Side-chain swaps in a minibinder against a bacterial HU family DNA-binding protein

Target HU protein: MNKSELIQTLANKAKMTKADAARAVEALFGVSGGIIATALRKGDRVQITGFGTFETKKRKARTGRNPRTGKEIQIRATTTPSFRAGKGLKDAVKR

Starting binder: SISEELLLILALLAAETFSEFYKELYKEAAKGGDDDDDETLKEIMEDAEETAKEFKEVEEAFENS

Here is the predicted structure of the unmutated complex.
């Protein structure tokens, strides 16, 4: 199921128009300026009891060695998005 | 219950969104233009796979319901 189909399903279940559902989804999950993306760029966690936690995984900059050339390389610090499912969501999927 | 259905829909939307997050993150890291960044790209892909596993059971349950 793709994003457009999920938005239509949400609209049907929540009894709203597809346009309204799309706006809500973009406000929450929009990659550029959605609530989740904005919080994660600040290094904040978004914890939703019963659903799960959106957070970041951070790795510090470090040095490594290219195994083919033997040259020392610089490995940049990275920050990646991460999600951990909560008990409520896990229970819902088992039914 | 509508609450459980909405949780599943929300989780599937989150899964789709995280796929897009990782795609953009991968593109930006690759734009750095250096082969020396291969380790960074590998770390992004590993994190994407780990997160995809968190959503996998939700996707399967929704398709079977």
């Amino acid at each position: 199921m793709n994003k457009s189909e999920l938005i239509q399903t949400l609209a049907n279940k929540a009894k709203m128009t597809k346009a309204d559902a799309a706006r809500a989804v973009e406000a929450l999950f929009g990659v550029s300026g959605g609530i989740i993306a904005t919080a994660l760029r600040k290094g904040d966690r978004v914890q939703i009891t019963g659903f799960g936690t959106f957070e970041t995984k951070k790795r510090k900059a470090r040095t490594g060695r290219n195994p083919r050339t033997g040259k020392e390389i610089q490995i940049r610090a990275t920050t990646t998005p991460s999600f951990r499912a909560g008990k409520g969501l896990k229970d819902a999927v088992k039914r | 219950s509508i609450s459980e259905e909405l949780l599943l829909i929300l989780a599937l939307l989150a899964a789709e969104t995280f796929s897009e997050f990782y795609k953009e993150l991968y593109k930006e890291a690759a734009k750095g233009g250096d082969d020396d960044d291969d380790e960074t790209l590998k770390e992004i892909m590993e994190d994407a796979e780990e997160t995809a596993k968190e959503f996998k059971e939700v996707e399967e349950a929704f398709e079977n319901s």

Every structure and change in binding here is a computed prediction, not a measurement.

1. Problem: The first mutant swaps binder Leu10 to Ile, Ala29 to Tyr, Glu50 to Asp and Glu54 to His. On the target, Leu10 touches Phe29 and Phe51, Ala29 grazes Arg76, Glu50 pairs with Lys57, and Glu54 meets Phe83 and Ala85. Better, worse or a tie? Solution: Predicted worse, so the start remains the running best. Ile10 keeps both partners and Tyr29 adds contacts, but Asp50 and His54 largely let go. The shorter acid may fail to reach target Lys57.

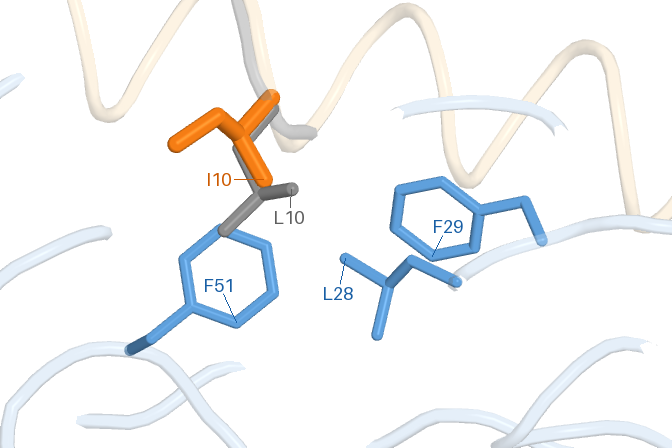
Leu10 to Ile beside target Phe29 and Phe51, with the old side chain gray, the new orange and target residues blue. Dashes in these pictures mark polar contacts in a single prediction; only those that persist from model to model count as bonds in the text.

2. Problem: Binder Glu4 touches target Ala92 and Arg95, Glu16 target Lys3, Phe18 target Phe54 and Pro81 through Phe83, and Glu54 target Phe83. Do Glu4 to Asp, Glu16 to Gln, Phe18 to Ile and Glu54 to Asp tighten or loosen the complex? Solution: Neither; modelled binding is similar, and the running best stays. Asp4 loses a salt bridge and Asp54 most of its contact. Ile18 still covers target Phe54 and Pro81, which may suffice.

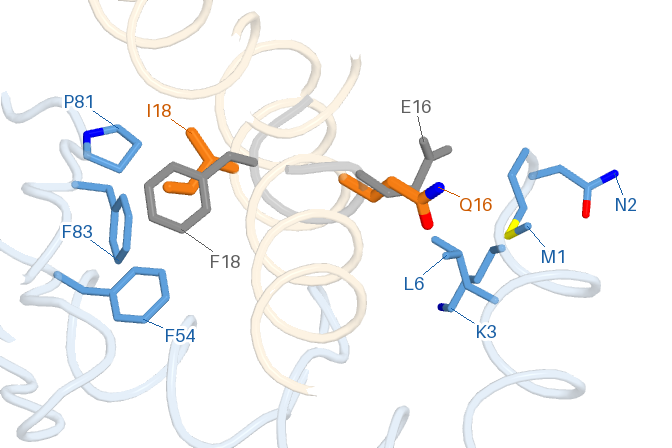
Phe18 to Ile and Glu16 to Gln, with target Lys3, Phe54 and Pro81.

3. Problem: Binder Ala14 faces target Phe29 and Phe54, Glu16 target Lys3, and Val58 target Leu89 and Val93, while Glu20 grazes target Val31. With Ala14 to Pro, Glu16 to Met, Glu20 to Asp and Val58 to Phe, does the binder hold on differently? Solution: Yes, its predicted hold is far weaker, with no reliable placement. Proline lacks the backbone hydrogen a helix needs, so it may distort the first helix.

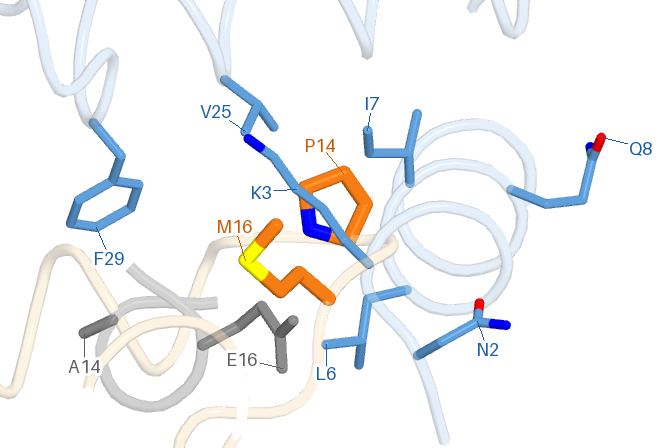
Glu16 to Met and Ala14 to Pro, overlaid on the earlier complex near target Lys3 and Phe29.

4. Problem: Binder Ile9 touches target Thr9, Leu10 and Lys13, Ala29 grazes target Arg76, Asp47 bridges target Lys57 and Arg59, and Glu54 meets target Phe83. What would you expect from Ile9 to Val, Ala29 to Gly, Asp47 to Ser and Glu54 to Arg? Solution: Much weaker predicted binding. The contacts are uncertain, but removing acids and adding arginine plausibly suits this basic surface poorly.

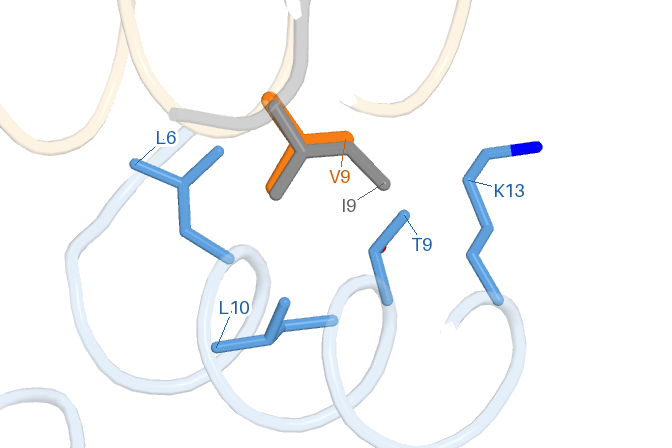
Ile9 to Val, with target Thr9, Leu10 and Lys13.

5. Problem: Binder Glu16 touches target Lys3, Ala29 skims target Arg76, and both Asp47 and Glu50 pair with target Lys57. How do Glu16 to Met, Ala29 to Met, Asp47 to Asn and Glu50 to Pro affect the bound state? Solution: The modelled state is greatly destabilised, leaving no trustworthy arrangement. Lost charge and a proline within the second helix are both suspects.

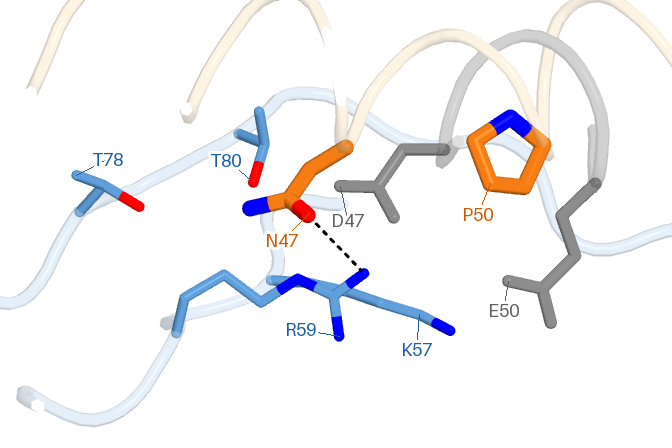
Asp47 to Asn and Glu50 to Pro, with target Lys57, Arg59 and Thr80.

6. Problem: Binder Thr17 rests on target Phe29, and Thr40 on target Thr78. Would Thr17 to Tyr and Thr40 to Asn disrupt binding? Solution: No, predicted binding looks undisturbed, and neither is kept. Tyr17 reaches target Lys3 and Val25 and hydrogen-bonds to Glu26, while Asn40 bonds to the backbone of target Arg76. Binder Phe18 loses target Phe83, perhaps offsetting these gains.

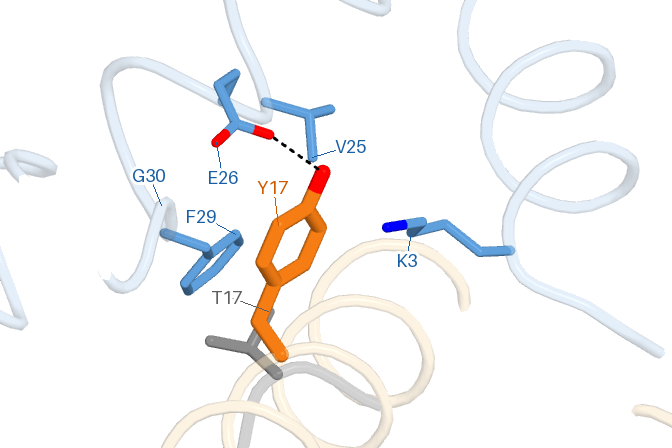
Thr17 to Tyr, with target Val25, Glu26 and Phe29.

7. Problem: Binder Ile2 has no steady partner, and Thr40 touches target Thr78. Is Ile2 to Asn with Thr40 to Ile better, worse or a tie? Solution: Predicted better, making this the running best. Asn2 only brushes target Lys13, whereas Ile40 lies against target Arg76 and Thr78, and binder Asp34 gains a salt bridge to that arginine. Isoleucine may support arginine's hydrocarbon stem, though neither swap is tested alone.

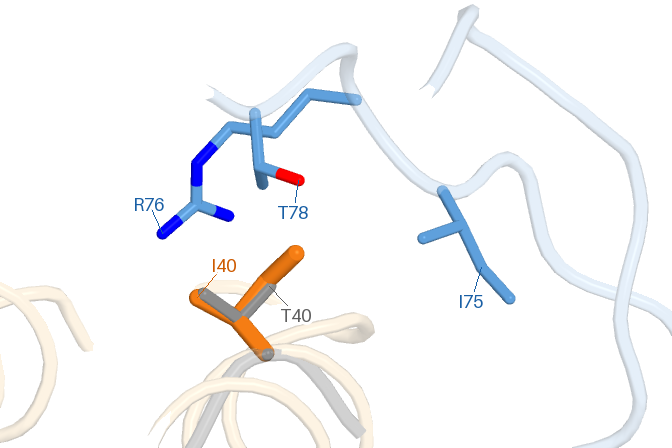
Thr40 to Ile, with target Ile75, Arg76 and Thr78.

8. Problem: Binder Asn2 brushes target Lys13, and Phe18 nestles among target Phe54, Pro81 and Phe83. Do Asn2 to Asp and Phe18 to His tighten or loosen the complex? Solution: They greatly loosen the modelled complex, leaving its geometry uncertain. Since isoleucine is tolerated at 18, this site probably needs a nonpolar side chain more than a ring.

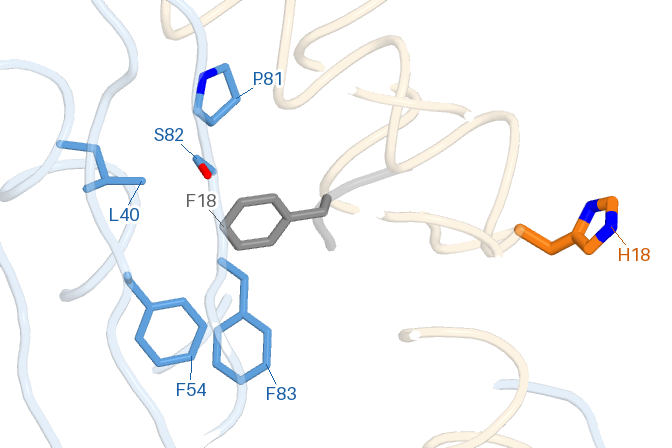
Phe18 to His, overlaid on the earlier complex near target Phe54, Pro81 and Phe83.

9. Problem: Binder Glu5 and loop residue Asp36 pair with target Lys13 and Arg76 respectively, while Leu7 and Phe55 touch target Phe51 and Phe83. Do Glu5 to Arg, Leu7 to Ile, Asp36 to Glu and Phe55 to His change the binder's hold? Solution: Yes, the predicted hold is far poorer, without a dependable structure. Charge reversal beside a lysine and a more polar ring at 55 could both contribute.

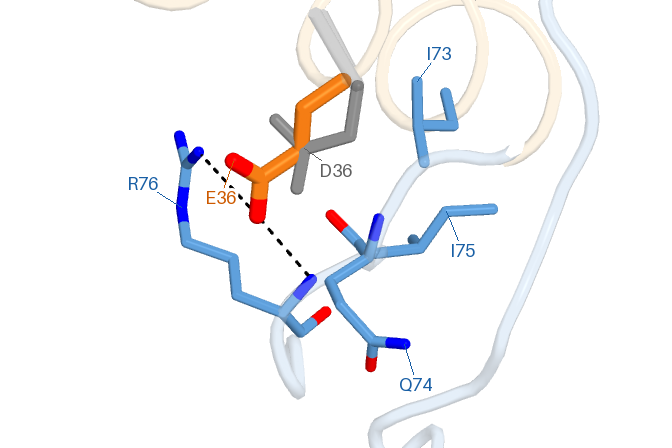
Asp36 to Glu, with target Ile75 and Arg76.

10. Problem: Binder Leu12, Thr17, Glu50 and Phe55 contact target Leu6, Phe29, Lys57 and Phe83 respectively. What should Leu12 to Val, Thr17 to Ile, Glu50 to Ser and Phe55 to Val do to binding? Solution: They are expected to weaken it sharply. No clear placement emerges, but the smaller valines may leave gaps, and serine cannot form a salt bridge.

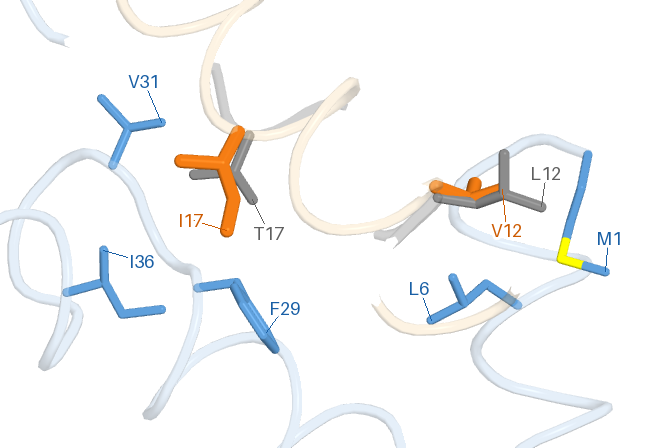
Thr17 to Ile and Leu12 to Val, with target Leu6 and Phe29.

11. Problem: Binder Leu6 touches target Lys13, and Glu57 target Val93. How would you characterise the bound state after Leu6 to Ile and Glu57 to Lys? Solution: Its predicted stability is essentially unaltered, so the running best stays. Both contacts persist, and Ile6 adds target Leu10. Position 57 has no salt bridge to the target, which may explain why it tolerates charge reversal.

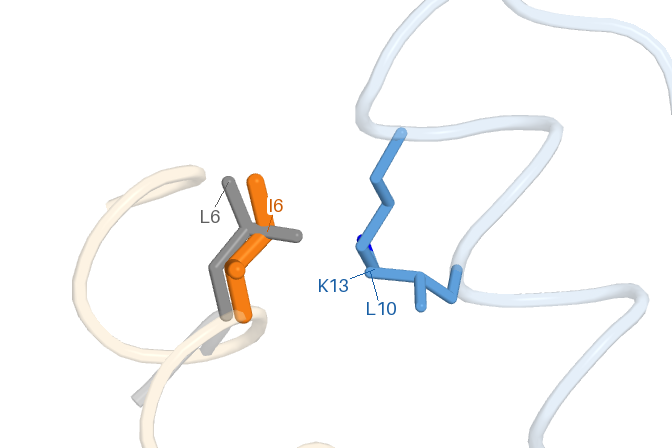
Leu6 to Ile, with target Leu10 and Lys13.

12. Problem: Binder Phe21 touches target Val31, Ala37 and Pro81, and Thr51 skims target Pro81 through Phe83. Would Phe21 to Met and Thr51 to Met disrupt binding? Solution: No, predicted binding improves, and both carry forward. Met21 trades target Val31 for Leu40, Met51 settles against target Ser82 and Phe83, and binder Glu24 pairs with target Arg41, although binder Glu54 loses its contacts. Flexible methionines may fit these surfaces more closely.

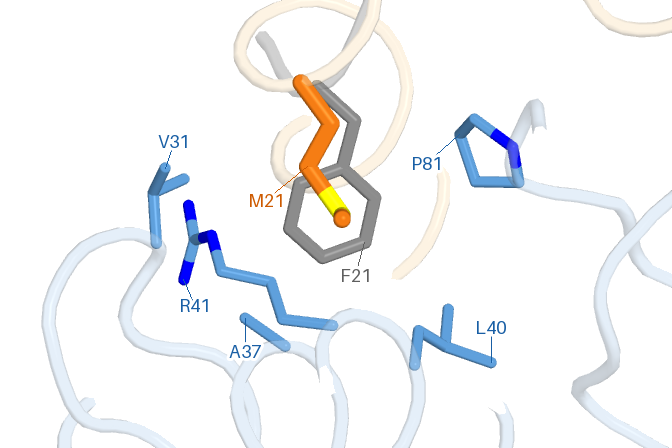
Phe21 to Met, with target Ala37, Leu40 and Pro81.

13. Problem: Binder Leu7 touches target Phe51, Ala14 and Phe18 share target Phe54, and Phe55 meets target Phe83. Is the mutant with Leu7 to Arg, Ala14 to Gln, Phe18 to Asn and Phe55 to Leu better, worse or a tie? Solution: Predicted far worse, with no convincing bound arrangement. Three polar replacements would probably shed water without finding partners among the target's rings.

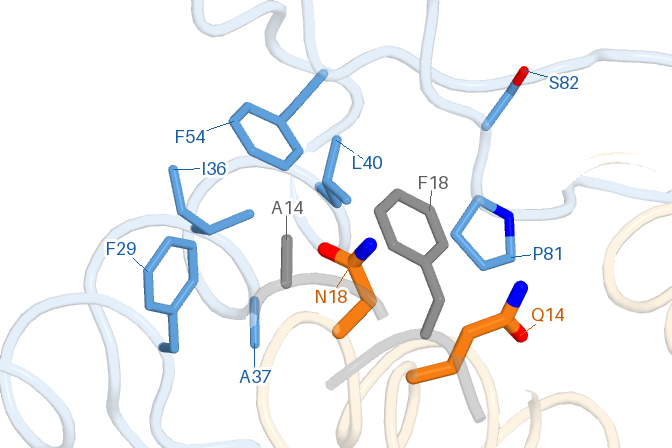
Phe18 to Asn and Ala14 to Gln, overlaid on the earlier complex near target Phe29, Phe54 and Pro81.

14. Problem: Binder Asp34 pairs with target Arg76, and Glu43 contacts target Arg59, Arg62 and Thr78. Do Asp34 to Gly and Glu43 to Asp tighten or loosen the complex? Solution: Neither, in the model, and they are not kept. Gly34 loses contact, while Asp43 bridges target Arg59 and Arg62. The salt bridge at 34 seems dispensable or compensated.

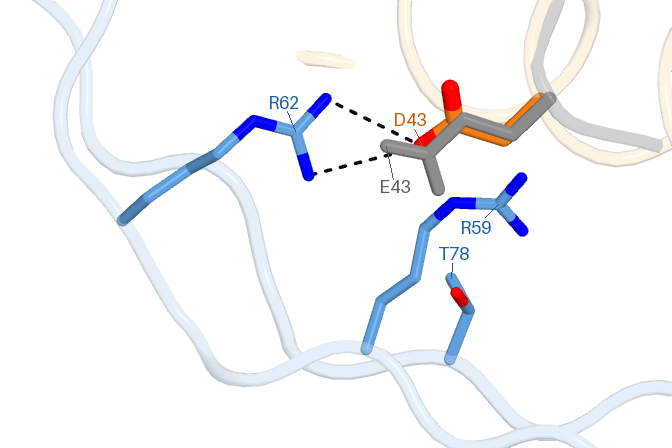
Glu43 to Asp, with target Arg59, Arg62 and Thr78.

15. Problem: Binder Ala11 touches target Phe51 and Leu89, Glu43 pairs with target Arg62, Val58 grazes target Val93, and Asn64 has no steady partner. Do Ala11 to Gly, Glu43 to Asp, Val58 to Ala and Asn64 to Leu alter the hold? Solution: Yes, the predicted hold weakens greatly. Asp43, tolerated earlier, keeps its bridge, but Gly11 scarcely reaches either partner. Glycine probably costs both packing and helix stability.

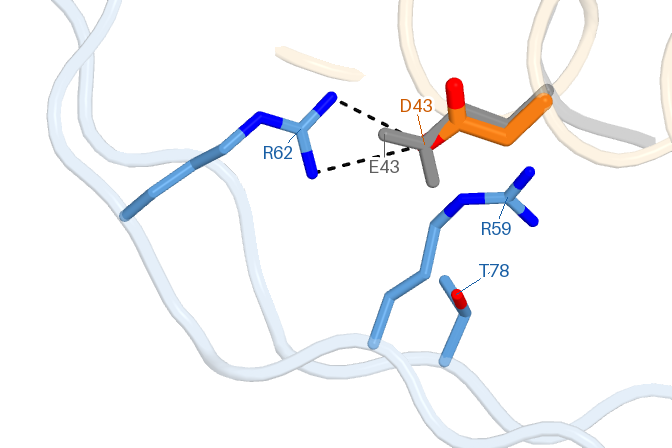
Glu43 to Asp, beside target Arg59, Arg62 and Thr78.

16. Problem: Binder Leu7 and Ala11 share target Phe51 and Leu89, Glu20 touches target Val31, and Val58 grazes target Val93. What do you expect from Leu7 to Phe, Ala11 to Met, Glu20 to Asp and Val58 to Ile? Solution: Weaker predicted binding. Phe7 gains target Ala92, but Met11 loses target Leu89, and binder Leu8 loses target Ala92 and Val93. The added bulk may displace neighbours.

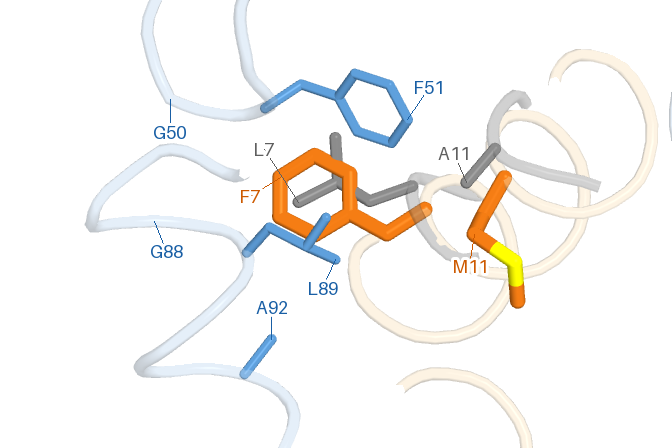
Leu7 to Phe and Ala11 to Met, with target Phe51, Leu89 and Ala92.

17. Problem: Binder Leu6 touches target Lys13, and Ala14 target Phe29 and Phe54. How do Leu6 to Asp and Ala14 to Leu affect the bound state? Solution: The modelled state is strongly destabilised. Yet Asp6 forms a salt bridge with target Lys13, and Leu14 adds target Phe51 and Phe83. These gains do not explain the result. Binder Met21 and Glu24 lose target Leu40 and Arg41, so leucine may shift the helix.

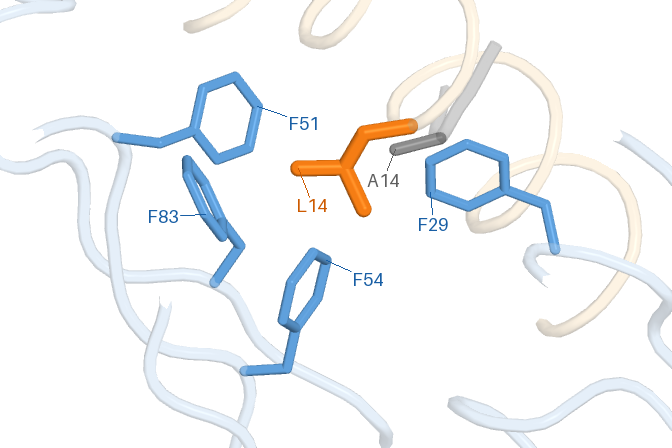
Ala14 to Leu, with target Phe29, Phe51, Phe54 and Phe83.

18. Problem: Binder Leu6 touches target Lys13, Tyr22 hydrogen-bonds to target Pro81's backbone, and Asp34 and Asp38 pair with target Arg76 and Arg68 respectively. Would Leu6 to Ile, Tyr22 to Phe, Asp34 to Phe and Asp38 to Glu disrupt binding? Solution: No, they enhance predicted binding, giving a new running best. Phe22 lies against target Thr80 and Pro81, Phe34 against target Arg76, and Ile6 and Glu38 keep their partners. Nonpolar packing may outweigh the lost polar bonds, but no single swap can take credit.

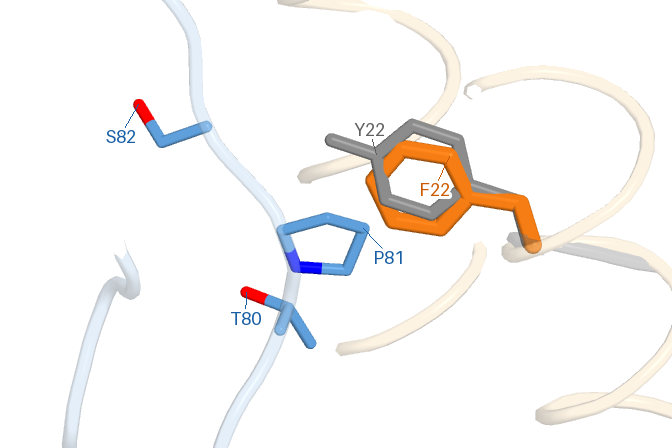
Tyr22 to Phe, with target Thr80, Pro81 and Ser82.

19. Problem: Binder Val58 grazes target Val93, and Phe62 touches target Met1 and Leu6. Is Val58 to Ile with Phe62 to Tyr better, worse or a tie? Solution: A predicted tie, so neither is kept. Ile58 meets target Val93 more fully while Tyr62 loses target Leu6, possibly an even trade.

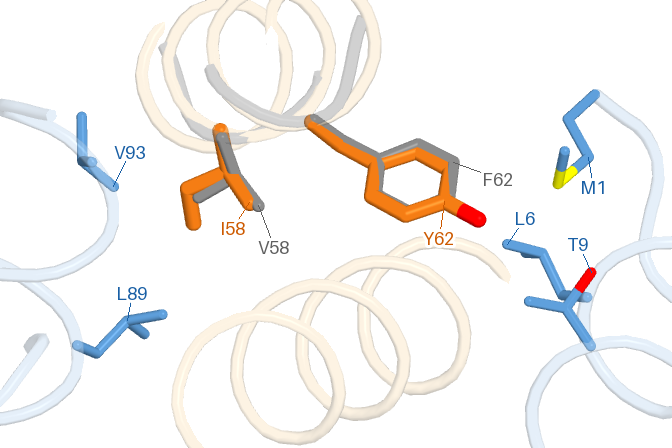
Phe62 to Tyr and Val58 to Ile, with target Met1, Leu6 and Val93.

The best design overall is mutant 18, which also carries the swaps of mutants 7 and 12 and is predicted to bind far better than the start: SNSEEILLILALLAAETFSEMFKELYKEAAKGGFDDDEEILKEIMEDAEEMAKEFKEVEEAFENS

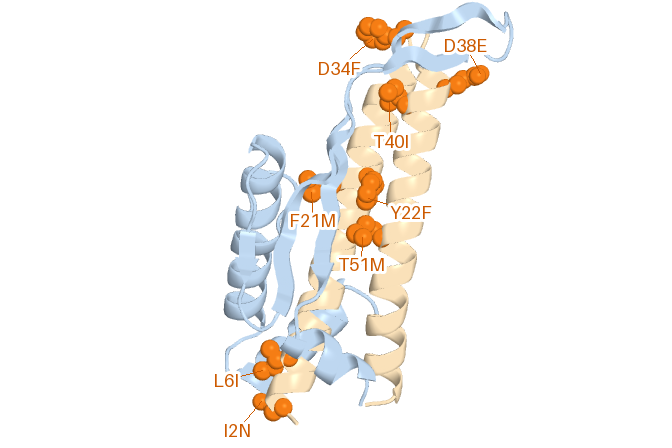
The final complex, with the target pale blue, the binder pale orange and side chains that differ from the start as orange spheres.

What does this target want? The predictions favor a nonpolar face on the binder's first helix against target Phe29, Phe51, Phe54 and Pro81: leucines at 7, 10 and 13, small alanines at 11 and 14, and a large hydrophobic residue at 18. Binder Met21, Phe22, Phe34, Ile40 and Met51 extend the packing, though each arrives with other swaps, and Phe55 covers target Phe83.

They also favor acids at binder positions 36, 38, 43, 47 and 50, facing the target's basic stretch from Lys57 to Arg76. Judging from combined swaps, they disfavor removing the charges at 47 and 50, polar residues at 18, extra bulk at 11 or 14, and proline or glycine within the helices. Added contacts alone do not ensure better predicted binding.